# Side-chain changes in a minibinder against a flavin reductase-like protein

The target was a flavin reductase-like domain-containing protein from Streptomycetaceae.

Target sequence: MTALTADTATTPVPGEAGVVEPAEFRQAMTRFATCVTVITARAGTRPVGCTATAVFSLTDHPPTLVVSLASHSGTLSAVRAAGTFAVNVLSWQQRDLVDRFSTLPAALRFDQVPHHTVHGAPVLEGTVTAVVCRVADCVPLDDHVLVSGRVLHTLTHDGATPLVHFARRPSTLEFPV

Starting binder sequence: QKELLNFEEIREFLKELMKDRSPEQFDALMRGLKKLKEKKGGKFDPELFKNIDNDFDEDIFFV

A model of the two together, with the target as the first chain:
């Protein structure tokens, strides 16, 4: 029973039985081609936002999407407090926003990033589409919260080339969209 | 804040602050700062980074 006497510095976080290790999971997830979005909201007067790839349509009765955000996310806090948010589907030209909205301090994320306000939510310019939502429900699930949003407004740019994330690299589609 | 850092100085500052992050996460931050430097003239207030672990959005690094 020596494993039970180890100090906390040498004791690994137990894995759930039968579940793969995180590194194997991440390797498999690199094969999920996905659009990259930025979720935006206002914290008081200040815009906030973070990248997200876990976004999906739920139903059109009524028009509803879901976003998964980490429980500790400052963007999640702003989404909950404001009650509205936007899902900004990034274009290829916006690929540099991925690092910006995933890593930079909050105070630097919107510096020189063109945006305007719809229903109280910041909406980035130059996207493939932007979907503005009212928060309908927040469902805690493990270390994330699933936020459902009723769609209030959409903006779509025909012919915009999407940013696709695949194999840890930015890419785009080779055919016209 | 009076002591602004240039890109190399902020990089050295962040190496220690982010020592527990993966190389990929550190590199993504440095790319973001480099792009910001190219547009702004390149001085950074280190106080803006004191809570960087709280600002990181890790989910993009799963894919």
């Amino acid at each position: 029973m020596t494993a039970l006497t180890a100090d906390t510095a040498t004791t690994p976080v137990p894995g759930e039985a039968g579940v793969v290790e995180p590194a194997e999971f991440r390797q498999a997830m690199t094969r999920f081609a996905t659009c990259v979005t930025v979720i935006t909201a206002r914290a008081g007067t200040r815009p906030v936002g973070c990248t997200a790839t876990a976004v999906f349509s739920l139903t059109d009765h009524p028009p509803t999407l879901v976003v998964s955000l980490a429980s500790h996310s400052g963007t999640l806090s702003a989404v909950r407090a404001a009650g509205t948010f936007a899902v900004n589907v990034l274009s290829w030209q916006q690929r540099d926003l991925v690092d910006r909205f995933s890593t930079l301090p909050a105070a630097l994320r919107f510096d020189q990033v063109p945006h305007h306000t719809v229903h109280g939510a910041p909406v980035l310019e130059g996207t493939v589409t932007a979907v503005v939502c009212r928060v309908a429900d927040c469902v805690p699930l493990d270390d994330h919260v699933l936020v459902s949003g009723r769609v209030l407004h959409t903006l779509t740019h025909d012919g915009a080339t999407p940013l696709v994330h695949f194999a840890r690299r930015p890419s785009t589609l080779e055919f016209p969209v | 804040q009076k002591e602004l850092l240039n890109f190399e100085e902020i990089r050295e500052f962040l190496k220690e602050l982010m020592k527990d992050r993966s190389p990929e996460q550190f590199d993504a931050l440095m790319r973001g700062l480099k792009k910001l430097k190219e547009k702004k003239g390149g001085k950074f207030d280190p106080e803006l980074f004191k809570n960087i672990d709280n600002d990181f959005d890790e989910d993009i690094f799963f894919v």

All structures and effects on binding described here were predicted by computer, and none was measured experimentally.

1. With the starting design as the template, V63Q left predicted binding essentially unchanged. The binder's terminal valine had rested against target M29 and H165, with a backbone hydrogen bond to the histidine. Glutamine kept the methionine contact but traded the histidine for hydrogen bonds to target T53 and the backbone of R168, apparently an even exchange. The template was kept.

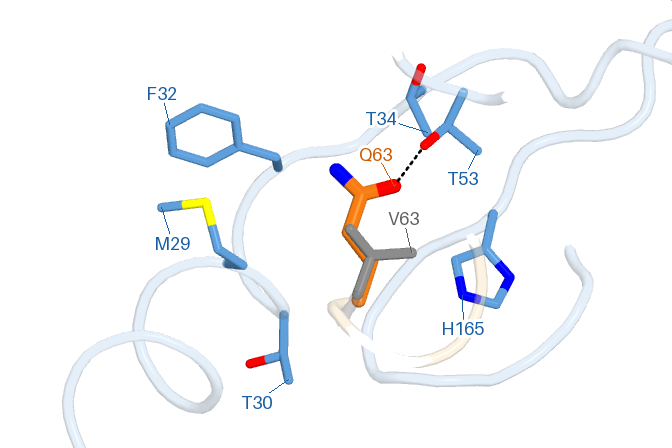
V63Q near target M29, T53 and H165, with the old side chain in gray, the new one in orange and target residues in blue. Each close-up shows one of several predicted models, with close polar atoms joined by dashes; some don't hold up in repeat predictions, and the text doesn't count them.

2. K35R/L36Y/L48Y was predicted to bind worse and was dropped. In binder helix 2, R35 preserved the salt bridge to target D96, and Y36 added a hydrogen bond to target D111. In helix 3, Y48 reached beyond target L108 to P105 and A107, while binder I52 lost contact with that proline. The larger side chains may have crowded their neighbours.

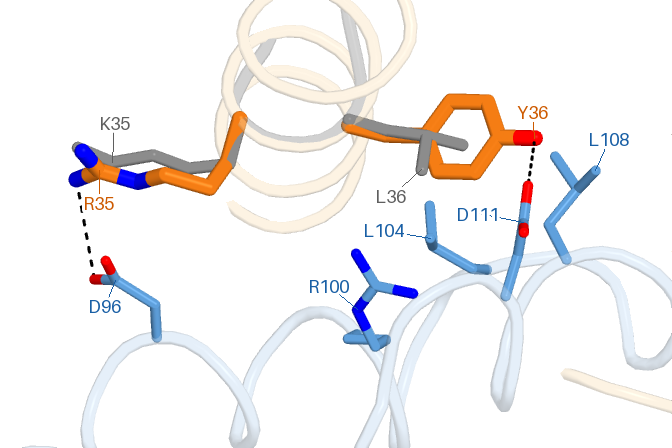
L36Y and K35R beside target D96, L108 and D111.

3. Predicted binding was greatly reduced by L36K/D55E/F61P, which was discarded. The variant could not be placed reliably, so only the old contacts offered clues. Lysine put a charge where leucine had met target L108 and D111, while proline removed a ring from target T103 and may have distorted binder helix 4. Position 55 had also hydrogen-bonded to the target, and no single change could be blamed.

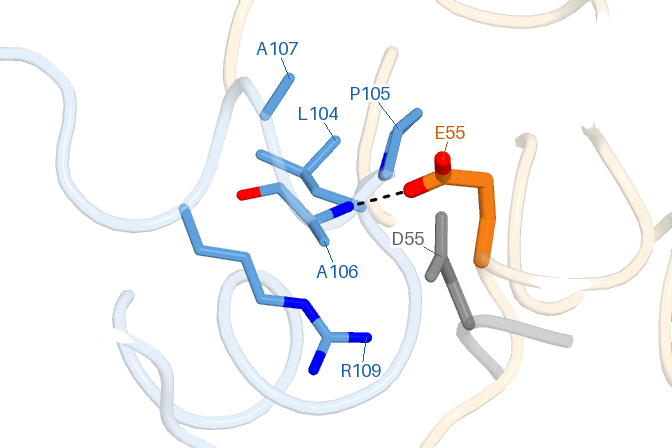
D55E with target P105, A106 and R109.

4. K40G/F49V/F56M was predicted to destabilize the complex severely and was also discarded. No dependable binding arrangement emerged. In the template, K40 had formed a salt bridge with target D111, while F49 and F56 had lain against target P105 and T103. Losing a charge and two rings, while placing flexible glycine in a helix, may have been too much at once.

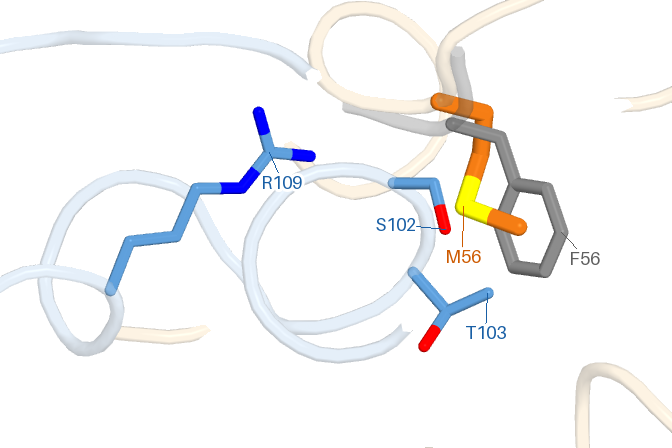
F56M next to target S102, T103 and R109.

5. G32A improved predicted binding and gave the new template. Glycine in binder helix 2 had only grazed target D99 and L104, whereas the alanine methyl group settled against both. Binder F49 also gained contact with target L108, and binder L36 lost contact with target D111. Alanine probably filled a small gap, and its greater preference for helices may have helped.

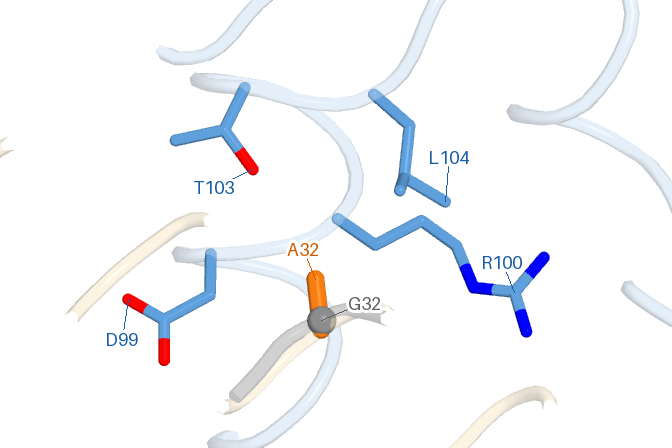
G32A facing target D99 and L104.

6. L29M/L36V/F56Y was predicted to bind about as well as the template, which stayed. Binder M29 kept leucine's contacts with target T103 and L104, the shorter V36 withdrew from target L108, and Y56 lay against target S102 instead of T103. The whole binder shifted, gaining contacts at target D99 and Q112 that perhaps offset losses at P105.

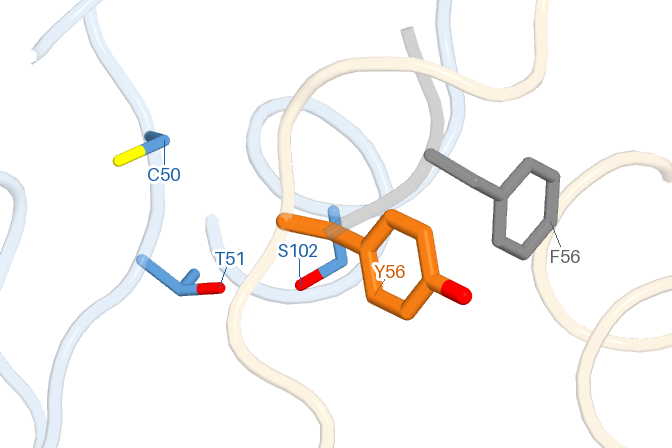
F56Y near target C50, T51 and S102, with the old binder superimposed on the new pose.

7. L36A/D59H reduced predicted binding and was not kept. Alanine was too short to reach target L104 and L108 as leucine had. In binder helix 4, aspartate had hydrogen-bonded to target H144, but histidine lost that partner and merely brushed target T53. Either loss could have accounted for the result.

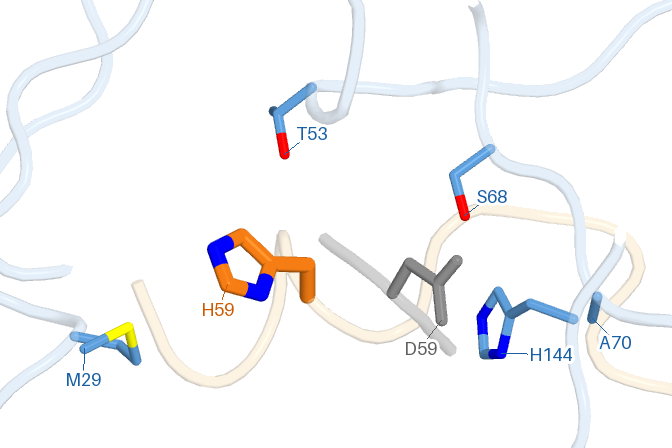
D59H among target T53, S68 and H144.

8. Predicted binding was about the same with L36Y alone, so the template stood. Tyrosine stayed against target L108, gave up target L104 and hydrogen-bonded to target D111. The new polar contact may have compensated for lost nonpolar ones, including that between binder F49 and target L108.

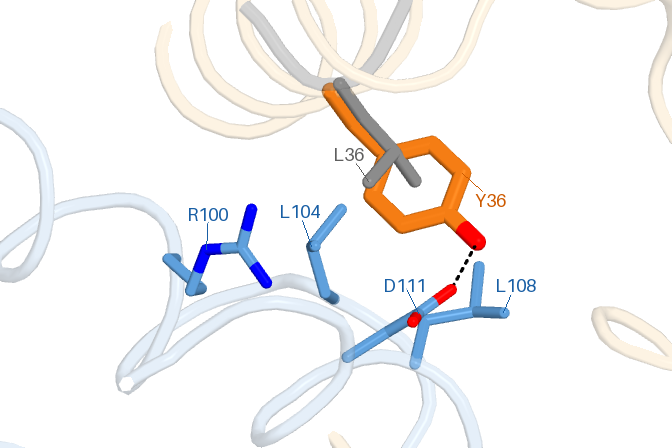
L36Y alongside target L104, L108 and D111.

9. K35T/F56I made no appreciable difference to predicted binding and was not adopted. Threonine replaced the salt bridge to target D96 with a hydrogen bond to target R100. In the binder loop after helix 3, isoleucine touched target T103 as phenylalanine had. Neither the salt bridge nor the ring seemed indispensable in this combination.

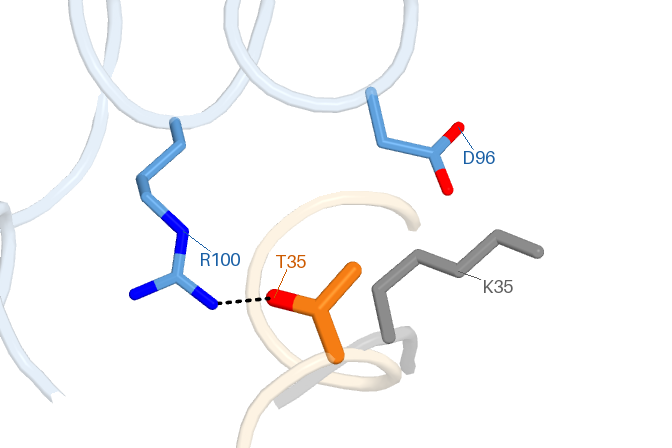
K35T with target D96 and R100.

10. With K40Y, predicted binding was effectively unchanged, and the template remained. Lysine's salt bridge to target D111 became a hydrogen bond from tyrosine, which also lay against that aspartate. The carboxylate apparently accepted a neutral donor about as well as a charged one.

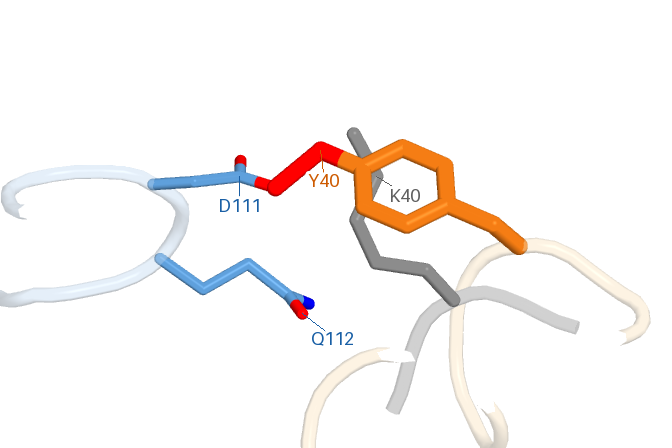
K40Y beside target D111 and Q112.

11. K40R/L48D/F56I was predicted to stabilize the complex and became the template. Arginine retained the salt bridge to target D111 and also reached Q112. Binder D48 largely gave up leucine's contact with target L108, while I56 stayed on target T103. Elsewhere, binder A28 met target D99, and binder I60 exchanged target V36 for T51. Arginine's longer reach was a plausible contributor, but this variant did not isolate it.

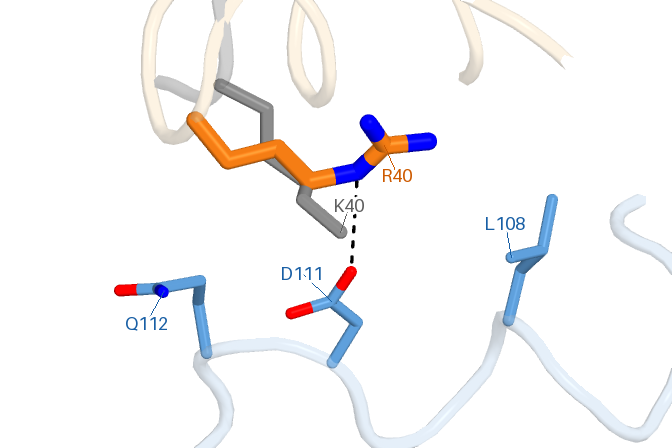
K40R near target L108, D111 and Q112.

12. The reversal I56F left predicted binding much as it was, and isoleucine stayed in the template. Both side chains touched target T103, although the reversal cost the contacts of binder A28 with target D99 and binder F61 with target S102. The preceding gain therefore probably came from K40R, L48D or both.

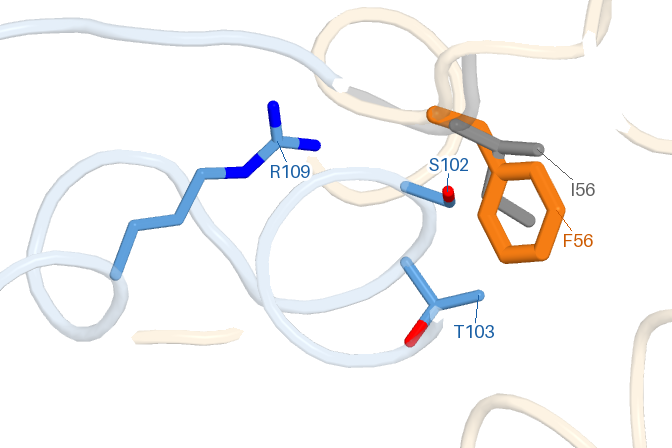
I56F with target S102, T103 and R109.

13. I52V/I60F/V63Q was predicted to bind worse and was set aside. Binder V52 still touched target P105, and F60 added target T53 to isoleucine's partners T51, V98 and H165. Binder Q63 again hydrogen-bonded to target T53 and R168. These contacts did not explain the decline. Since V63Q alone had been neutral on an earlier template, suspicion fell on the other changes or the combination.

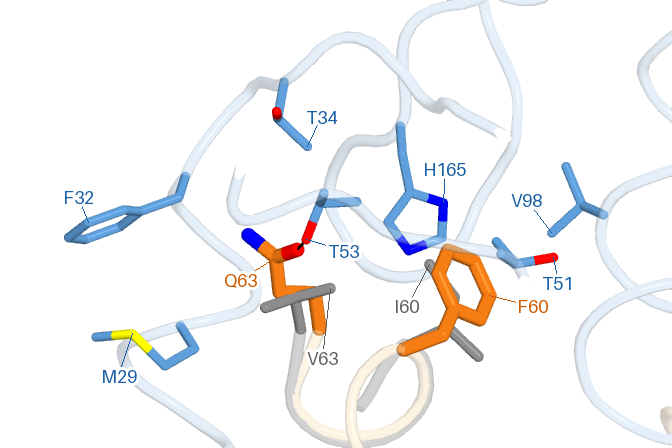
V63Q and I60F among target M29, T51, T53, V98 and H165.

14. F62Y had little effect on predicted binding, so the template was retained. Either ring at this position in binder helix 4 leaned on target R26, and the added hydroxyl found no hydrogen-bonding partner on the target.

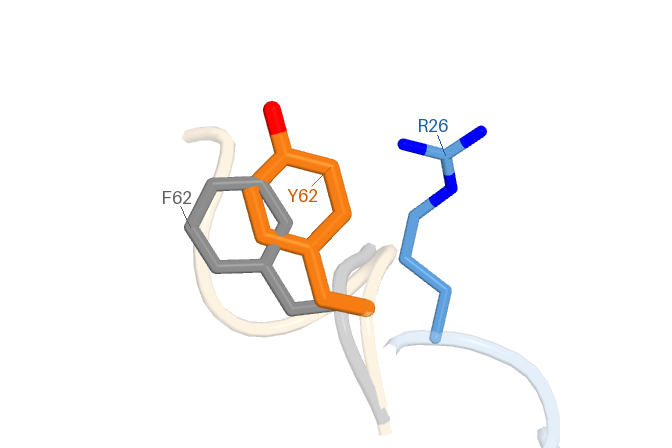
F62Y next to target R26.

15. Q25S sharply reduced predicted binding and was rejected. The variant had no trustworthy placement on the target, yet the original glutamine in binder helix 2 had only skimmed target T103. Interface contacts could not account for so large an effect. Glutamine may have supported the binder's own fold, as serine is less favorable in helices.

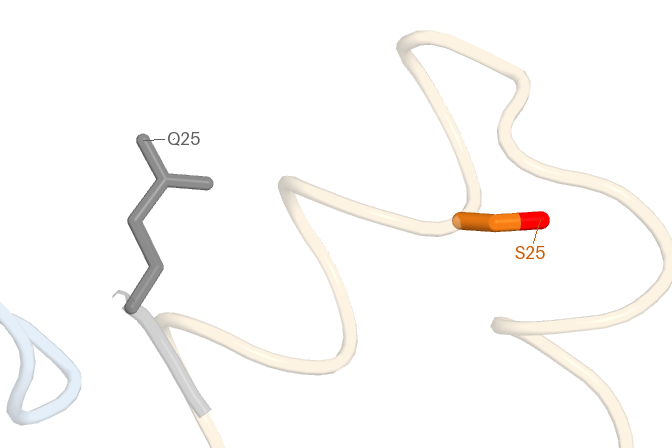
Q25S, with the variant superimposed on the earlier design's pose and no target residue near enough to be drawn.

16. K35R alone was predicted to bind about equally well and was not carried forward. Arginine reproduced lysine's salt bridge to target D96. With K35R and L36Y each neutral separately, L48Y or the combination became the likelier cause of the decline in variant 2, although the templates differed.

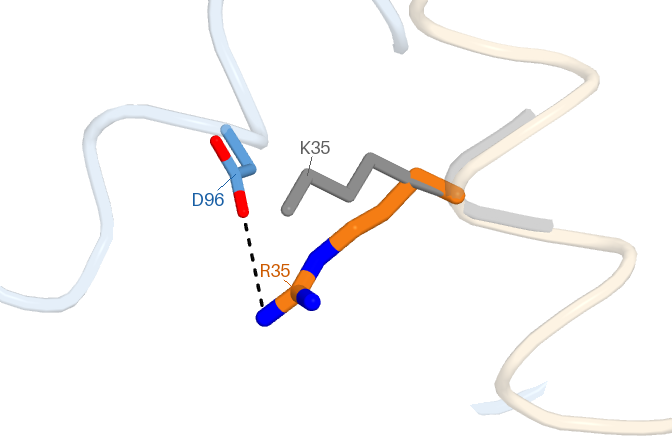
K35R facing target D96.

17. Predicted binding was improved by D55E/F62A, and both changes entered the template. In binder helix 3, glutamate kept the hydrogen bond to the backbone of target A106 and the one from its own backbone to target R109, but lost contact with P105. Binder A62 still touched target R26, while binder V63 moved from target H165 to M29. The longer acid may have bonded with better geometry, or removing the ring may have let the terminus settle, but the two changes were not separated.

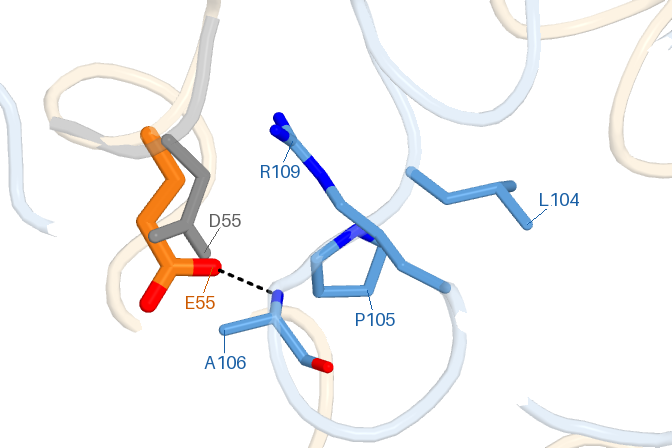
D55E beside target P105, A106 and R109.

The best design was variant 17, which carried G32A/K40R/L48D/D55E/F56I/F62A. It was predicted to bind far better than the starting design, with a confidently modelled interface.

Final binder sequence: QKELLNFEEIREFLKELMKDRSPEQFDALMRALKKLKEKRGGKFDPEDFKNIDNEIDEDIFAV

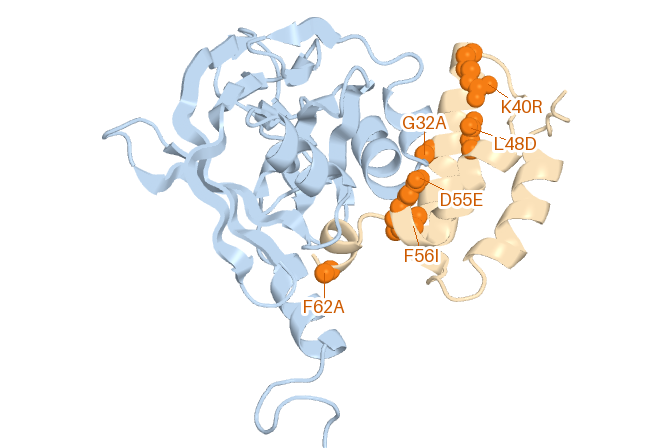
The whole final complex, with the target in pale blue, the binder in pale orange and side chains that differ from the start as orange spheres.

Overall, the predictions favored a nonpolar binder face over target T103, L104, P105 and L108, supplied by binder L29, A32, L33, L36, F49, I52, I56 and F61. Alanine in place of glycine at position 32 was the only gain traced to a single change. Position 36 accepted leucine or tyrosine, and position 56 isoleucine or phenylalanine. Further along, binder I60 lay against target T51, V98 and H165, while position 62 needed no ring.

Around this face, the favored designs matched the target's polar groups. Binder R31, K35 and R40 paired with target D99, D96 and D111, although neutral hydrogen-bonding side chains were tolerated at 35 and 40. The binder's acidic E55, D57 and D59 engaged the target's A106 backbone, R109 and H144, respectively. Positions 31, 33 and 57 were never varied, so their roles rested on modelled contacts alone.

The predictions argued most directly against serine in place of binder Q25. Evidence from combined changes also discouraged proline in helix 4, lysine at 36, and shrinking L36 while replacing D59, as well as stripping away K40, F49 and F56 together. Variants with aromatic rings at 48 or 60 gained contacts yet were predicted to bind worse, so extra contact alone was a poor guide to what this target favored.